Mutations at the interface of a minibinder and a UBP-type domain

The site on this target, a UBP-type domain-containing protein from Actinomycetes, posed a mixed chemical problem. Tryptophans and other nonpolar side chains lay alongside acidic and basic ones, so a binder had to cover oily surface without stranding charges away from water. Every structure described here was computed, and each effect on binding reflects a prediction model's assessment of the interface, not a measurement.

Target sequence: MRDHSDHAGQAFTLRSMNGCPHAAELPTPEPSPRWETCPDCLESGQHPVQLRLCLSCGNVGCCDSSAGRHATKHAGDTGHQVMRSFQPGESWRWCYSCQSLV

Starting design, a helical minibinder of 88 residues: HNFYFLKKLKELFMKFQILIEQYRAEHGIPSFSLFYETFSKLMDGYLSDEILDKIEKLIKENWDDYDNGKIGVDDLFELVYDKMMELV

The two are predicted to dock like this:
Amino acid sequence: MRDHSDHAGQAFTLRSMNGCPHAAELPTPEPSPRWETCPDCLESGQHPVQLRLCLSCGNVGCCDSSAGRHATKHAGDTGHQVMRSFQPGESWRWCYSCQSLV
Amino acid sequence: HNFYFLKKLKELFMKFQILIEQYRAEHGIPSFSLFYETFSKLMDGYLSDEILDKIEKLIKENWDDYDNGKIGVDDLFELVYDKMMELV
């Protein structure tokens, strides 16, 4: 249920007003996808539910609904902070360090 | 669970609500994937994979009702919050 705690609400608001420096530093144009699907899923015999594209390097990994969660693992392994949906018709992006859509 | 852990979870859940509401204001109804991944990434390191999987199942089971308008986003937030607090 909605909570109006002053300290929690203020912290989220202040952080979002400054924008995401990691998104500002991404290569332009975005990297070409290195793969058509999640290669880690293929190697392990898993099926990716949805795909994500690393906007720093073009790696393709499976989403958090997938058994391997390989896009999140890639971010942890490389330190690359920003990924986007690699599903048709979707363009949303996530920054791991900002913990925000960007 | 100690006071500081529960306080952090409540803060992260509030941030989850704010992010989803901001998205809805600018873009309209989120996909199931956007909704769940926003939650799971905010809770990374705070909720086990087992708990996250149970919450994903709960959201998926209620997604058609939300997408069809039978329940509102506040109903879905309440379901997720109550389940999270039950499981921790």

In the starting model, binder helix 2 lay across target Asp64, Trp92 and Trp94. Helix 1 reached target Phe12 and the C-terminal residues, while Asp49 and Asp53 on helix 3 formed salt bridges with target Arg69. Each trial mutated the best binder so far, called the working design, and was compared with it.

Trial 1, K15I/E56T, was predicted to be severely damaging. Binder Lys15 on helix 1 had rested against target Phe12 and hydrogen-bonded to the backbone of Cys98 and Gln99, and Glu56 on helix 3 had bonded to target Ser65. The variant could not be placed reliably on the target. An isoleucine side chain cannot donate hydrogen bonds and threonine has less reach than glutamate, so either mutation may have contributed.

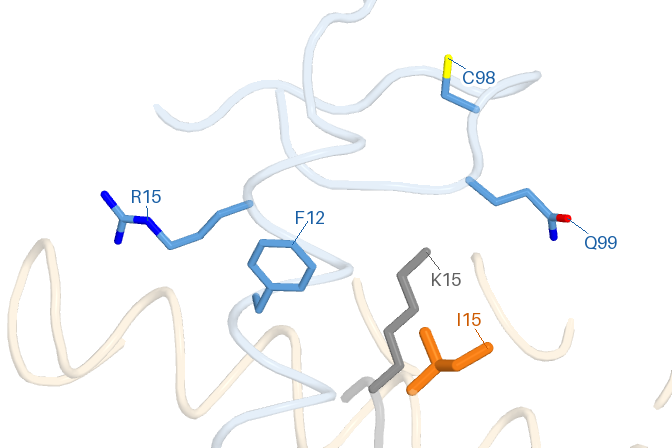
K15I near target Phe12, Cys98 and Gln99, with the old side chain in gray, the new one in orange and target residues in blue. Only one of the repeated predictions is pictured each time, with dashes for its possible hydrogen bonds; the description keeps to bonds found in a majority of the models.

Trial 2 made M14T/Q17M/L19F on helix 1, a set predicted to be very harmful. Binder Met14 had only grazed target Ala8 and binder Gln17 had no lasting partner, whereas Leu19 had sat against target Trp94 and Ser100. No dependable binding mode emerged. Crowding by the larger ring at position 19 was a plausible cause, although that mutation was not tested alone.

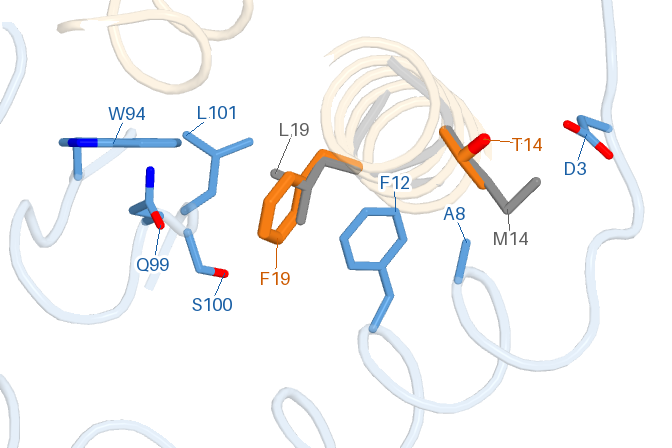
L19F and M14T overlaid on the earlier pose, with target Ala8, Phe12, Trp94 and Ser100.

M14I/S33R/L42V, in trial 3, was also predicted to be highly damaging. On binder helix 2, Ser33 had hydrogen-bonded to target Gln50 and Arg52, and Leu42 had touched target Trp94. An arginine at position 33 might have been repelled by target Arg52, and valine shortened a nonpolar side chain, but the modelled complex was too uncertain to show either effect.

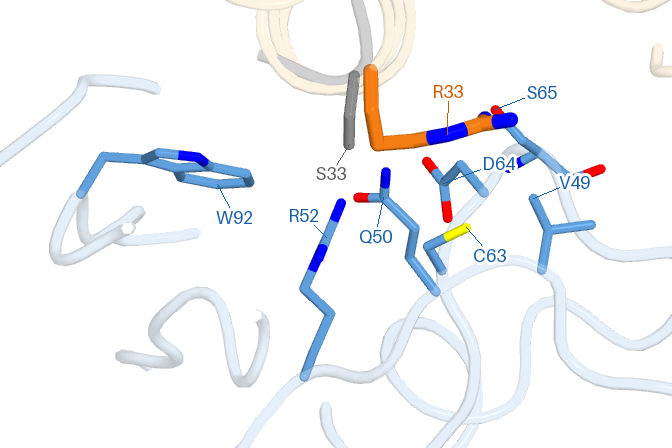
S33R superimposed on the earlier pose, near target Gln50, Arg52 and Asp64.

In trial 4, K41F on helix 2 was predicted to be strongly advantageous. Binder Lys41 had formed a salt bridge with target Asp64 and a hydrogen bond with Thr72 while lying against Met83, Trp94 and Tyr96. Phenylalanine gave up both polar bonds, kept those three nonpolar neighbours, and also packed against target Asp64 and Trp92. A ring probably suited this largely aromatic pocket better than a charge that had to shed water. Nearby, binder Ser33 lost its bond to target Arg52, and binder Glu37 left target Trp92. The K41F variant became the working design.

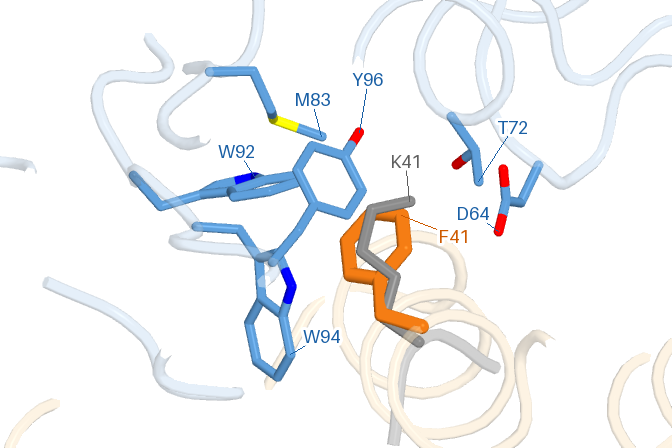
K41F among target Asp64, Thr72, Met83, Trp92, Trp94 and Tyr96.

Trial 5 introduced L34R, which was predicted to be very harmful. Leu34 on binder helix 2 had packed against target Trp92 and Leu101, and with arginine there the binder had no well-defined position. A long, charged side chain was probably a poor match for these nonpolar neighbours.

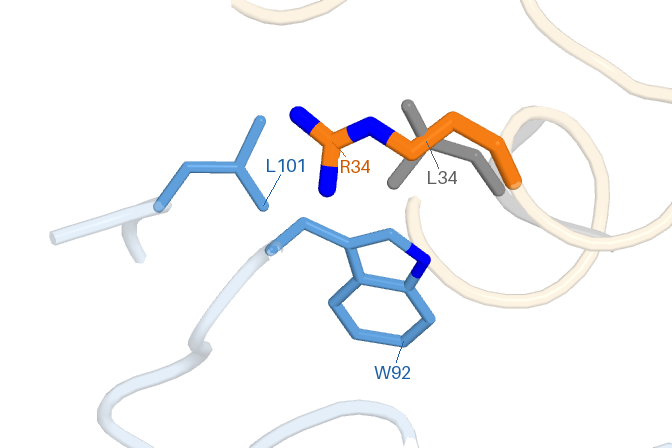
L34R overlaid on the earlier pose, beside target Trp92 and Leu101.

The prediction for L34T in trial 6 was likewise severely damaging. Again, no trustworthy arrangement replaced the leucine's contacts with target Trp92 and Leu101. Because threonine is small and neutral, charge and bulk could not explain both results. Polarity was the shared feature, and threonine's branching near the backbone may also have disfavored the helix.

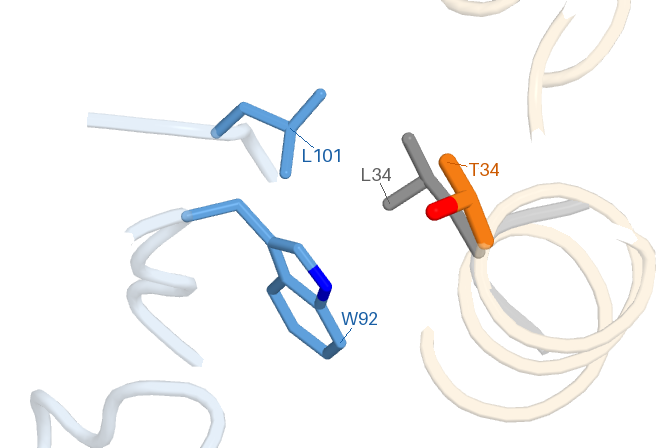
L34T placed on the earlier pose, with target Trp92 and Leu101.

Trial 7, F41L, was predicted to be highly harmful. Leucine retained contact with target Met83 and Trp94 but no longer reached Asp64, Trp92 or Tyr96. Nonpolar character alone therefore seemed insufficient at binder position 41, where the broad, flat ring had filled more of the pocket.

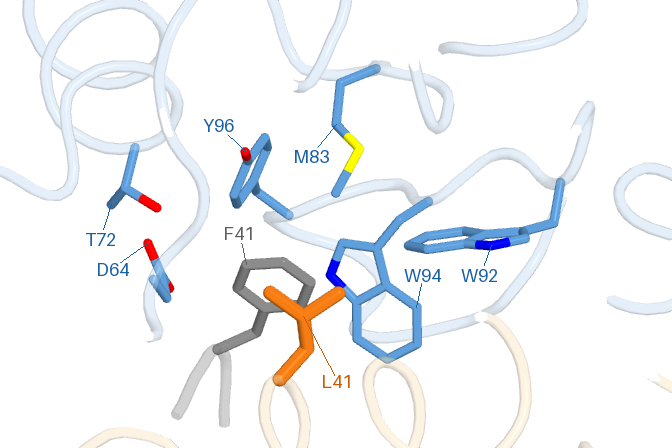
F41L with target Asp64, Met83, Trp92, Trp94 and Tyr96.

L42V, made alone in trial 8, was predicted to be strongly damaging. Binder Leu42 had packed against target Trp94 and Gln99, which the shorter valine merely brushed. The backbone of binder Phe41 gained a hydrogen bond to target Gln99, but binder Ser40 lost its packing against target Asp64. The looser fit apparently outweighed the added bond.

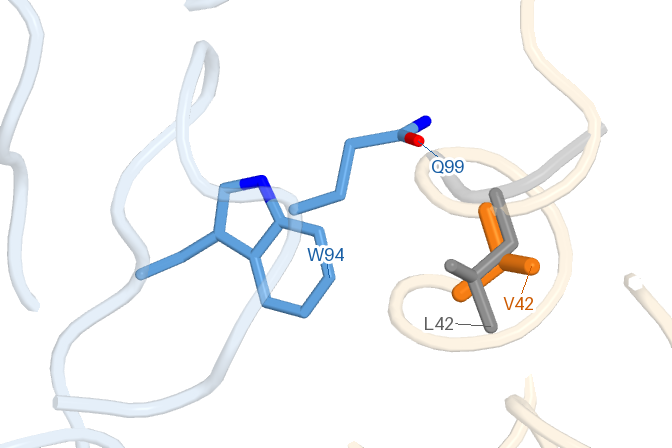
L42V near target Trp94 and Gln99, with the old binder overlaid on the new pose.

Trial 9 combined I18N/L19I on helix 1 and was predicted to be helpful. Binder position 18 had no persistent target contact in either the working design or the variant. At position 19, isoleucine stayed against target Trp94 and exchanged target Ser100 for Leu101. That more nonpolar pairing may have accounted for the gain, although the two mutations were not separated. Both joined K41F in the working design.

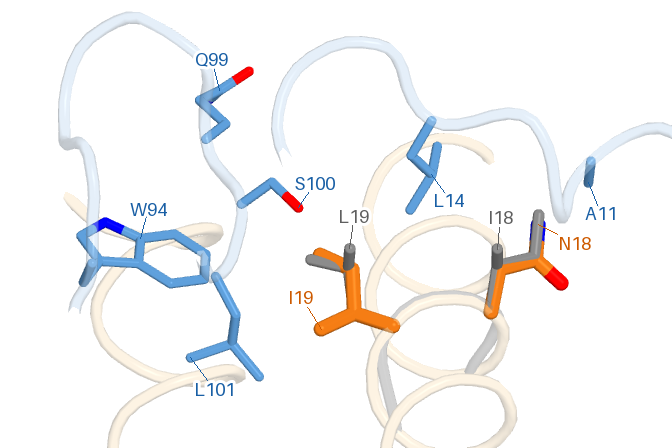
L19I and I18N near target Leu14, Trp94, Ser100 and Leu101, with the old binder overlaid on the new pose.

In trial 10, Q22R/Y23F was predicted to be very damaging. Gln22 on binder helix 1 had lain against target Met17, whereas arginine only skimmed target Ser16. Phenylalanine at position 23 preserved the tyrosine's contact with target Leu101. The visible loss was thus at position 22, but removal of the tyrosine hydroxyl could also have mattered.

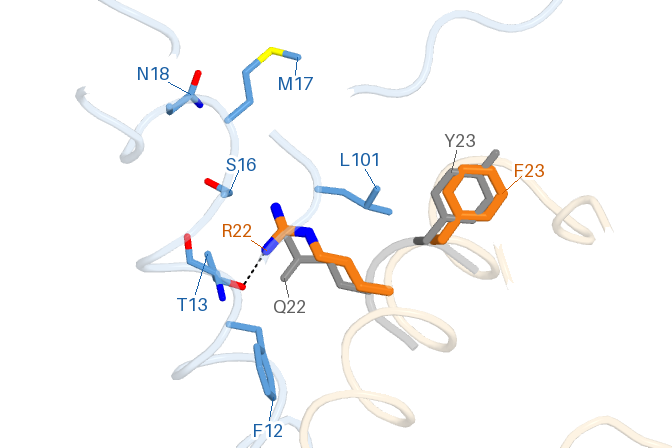
Q22R and Y23F with target Ser16, Met17 and Leu101.

Trial 11 tested Y23F/T38V/L42T, which was predicted to be harmful, though less markedly. Binder position 23 still touched target Leu101, and positions 38 and 42 on helix 2 still touched target Trp94. Binder Thr42 lost the leucine's contact with target Gln99, while binder Phe41 gained a backbone hydrogen bond to that residue and parted from target Trp92. Reduced packing may have been responsible, but no single mutation could be blamed.

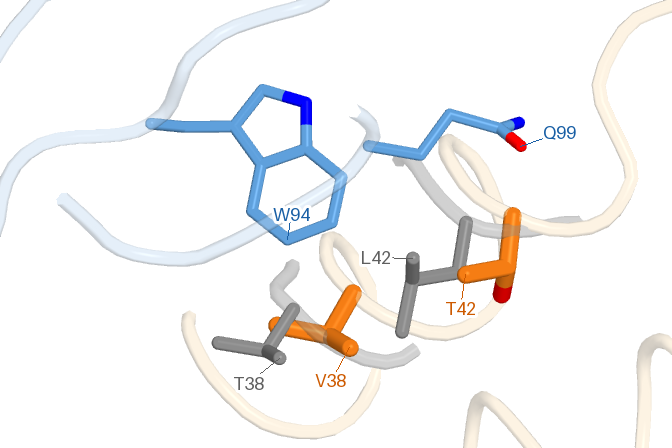
L42T and T38V beside target Trp94 and Gln99.

For K7L/F41K, in trial 12, the predicted effect was severely harmful. Binder position 7 on helix 1 stayed clear of lasting target contact with either side chain. The restored Lys41 recovered its salt bridge to target Asp64 and its bond to Thr72, but lacked the ring's contacts with target Met83 and Trp92. Together with trial 4, this suggested that filling the pocket was worth more than those polar bonds.

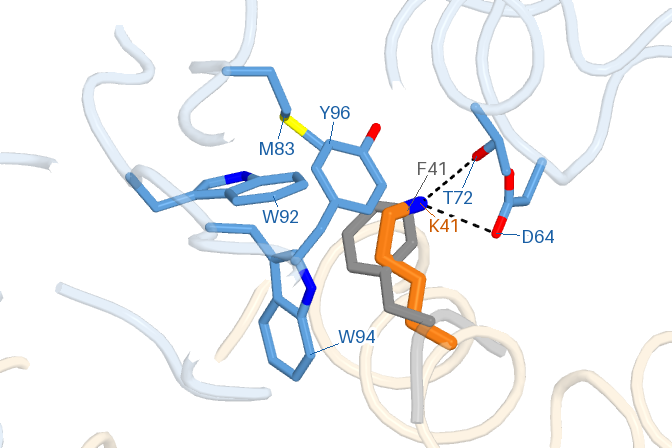
F41K among target Asp64, Thr72, Met83, Trp92, Trp94 and Tyr96.

Trial 13, L34A/T38V/L42T, was predicted to be advantageous. Binder Ala34 kept contact with target Trp92 but not Leu101, Val38 remained on target Trp94, and Thr42 only grazed target Trp94 and Gln99. The binder shifted, and helix 1 gained contacts: Lys15 bonded to the backbone of target Gln99, Gln22 met target Leu101, and Tyr23 hydrogen-bonded to target Trp92. On helix 2, Ser33 and Ser40 lost their bonds to target Gln50 and Asp64, respectively.

Alanine is small, nonpolar and favorable in helices, so it may have let helix 1 settle closer without the polarity of arginine or threonine. However, this variant differed from that of trial 11 both in having Ala34 and in retaining Tyr23, so the credit could not be assigned. All three mutations entered the working design.

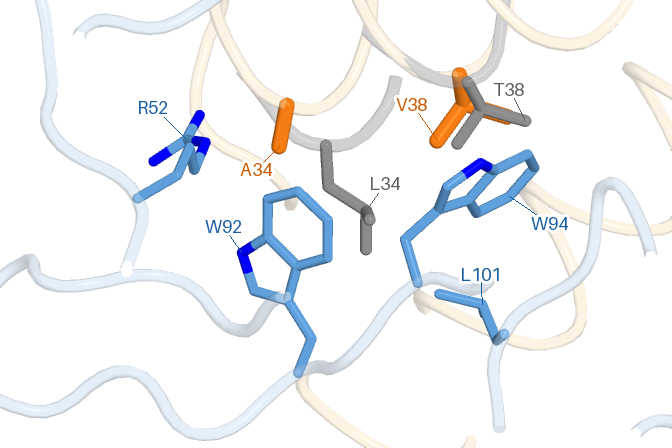
L34A and T38V with target Arg52, Trp92, Trp94 and Leu101.

K15F/Y36N, in trial 14, was predicted to be highly damaging. Binder Phe15 still touched target Gln99 but could not bond to its backbone, and position 36 on helix 2 traded packing against target Asp64 for a hydrogen bond to Ser65. As the binder moved, its Ser31 and Ser33 bonded to target Trp92, while its Gln22 and Tyr23 lost target Leu101 and Trp92, respectively. Either mutation might have driven this loosening of helix 1.

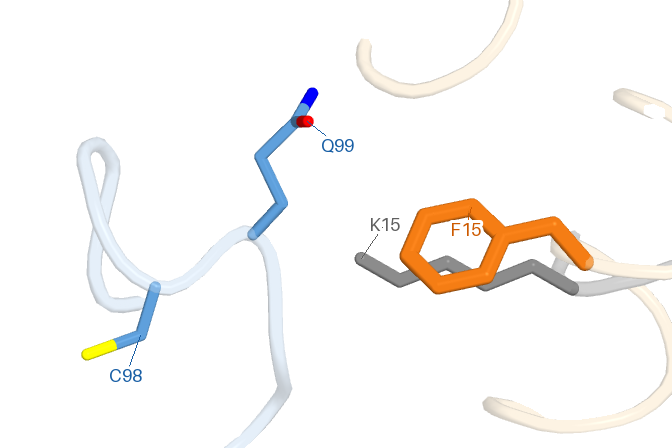
K15F next to target Cys98 and Gln99.

Trial 15 made S31Y and was predicted to be very harmful. Binder Ser31, in the loop before helix 2, had hydrogen-bonded to target Gln50. The variant yielded no credible docked arrangement, possibly because tyrosine was too large to put its hydroxyl in the same place.

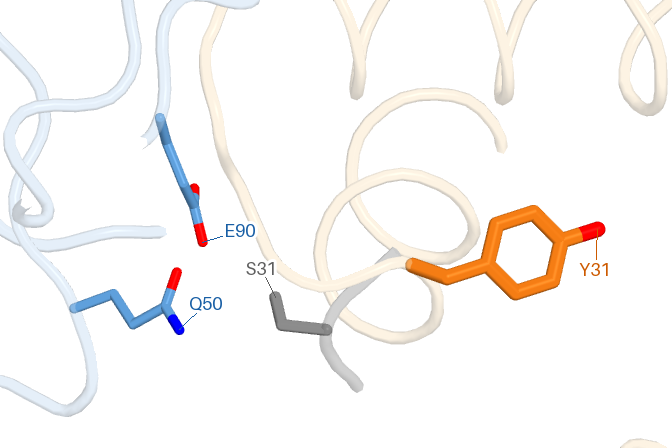
S31Y overlaid on the earlier pose, near target Gln50 and Glu90.

In trial 16, E37H was predicted to be strongly damaging. Glu37 on binder helix 2 had formed a salt bridge with target Arg52, packed against Cys63 and Asp64, and bonded to the Asp64 backbone. Histidine lay against target Trp92 and Trp94 instead, and in the shifted complex binder Ile19 and Gln22 lost target Trp94 and Leu101, respectively. The glutamate's interactions apparently more than repaid its proximity to the negative charge of target Asp64.

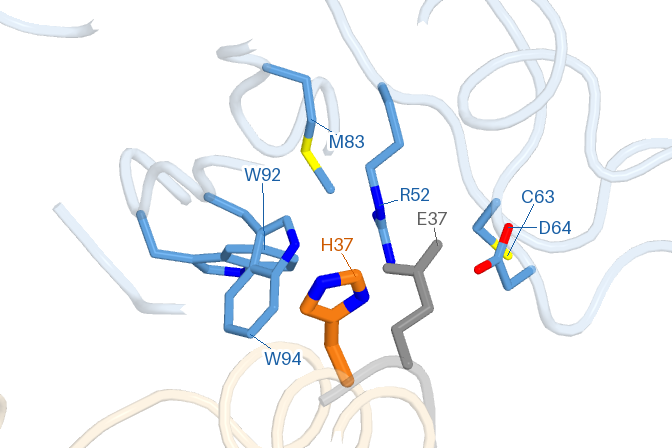
E37H with target Arg52, Cys63, Asp64, Trp92 and Trp94.

The best design overall was that of trial 13, carrying I18N/L19I/L34A/T38V/K41F/L42T. Its interface was modelled with confidence and was predicted to be far better than the starting one.

Final sequence: HNFYFLKKLKELFMKFQNIIEQYRAEHGIPSFSAFYEVFSFTMDGYLSDEILDKIEKLIKENWDDYDNGKIGVDDLFELVYDKMMELV

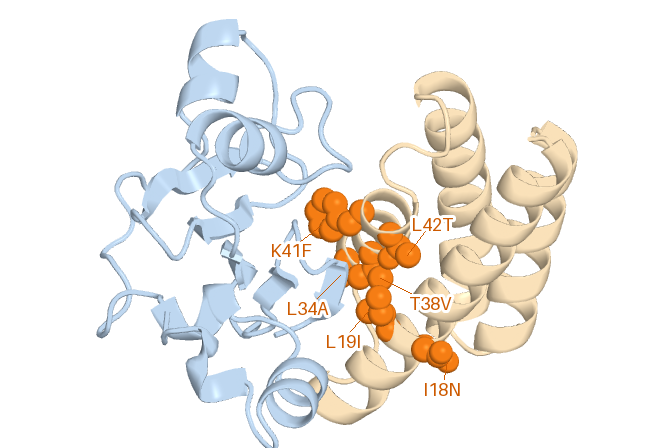
The final complex, with the target in pale blue, the binder in pale orange and side chains that differ from the start as orange spheres.

The predictions favored a binder with phenylalanine at position 41, against target Met83, Trp94 and Tyr96, glutamate at 37, paired with target Arg52, and a small hydrogen-bonding residue at 31, facing target Gln50. In the best model, the compact nonpolar binder residues Ile19, Ala34 and Val38 covered the patch formed by target Trp92, Trp94 and Leu101. Binder Lys15, Gln22 and Tyr23 added hydrogen bonds and packing around it, although the evidence for these six positions' final residues came from combined mutations. The salt bridges from binder Asp49 and Asp53 to target Arg69 were retained but never tested.

The predictions disfavored lysine or leucine at binder position 41, arginine or threonine at 34, tyrosine at 31 and histidine at 37. Position 42 appeared to depend on context: valine alone was very damaging, whereas threonine appeared in both a harmful and a helpful combination. Overall, the models favored well-fitted nonpolar side chains over the target's tryptophans, with polar partners kept for the charges and backbone groups around them.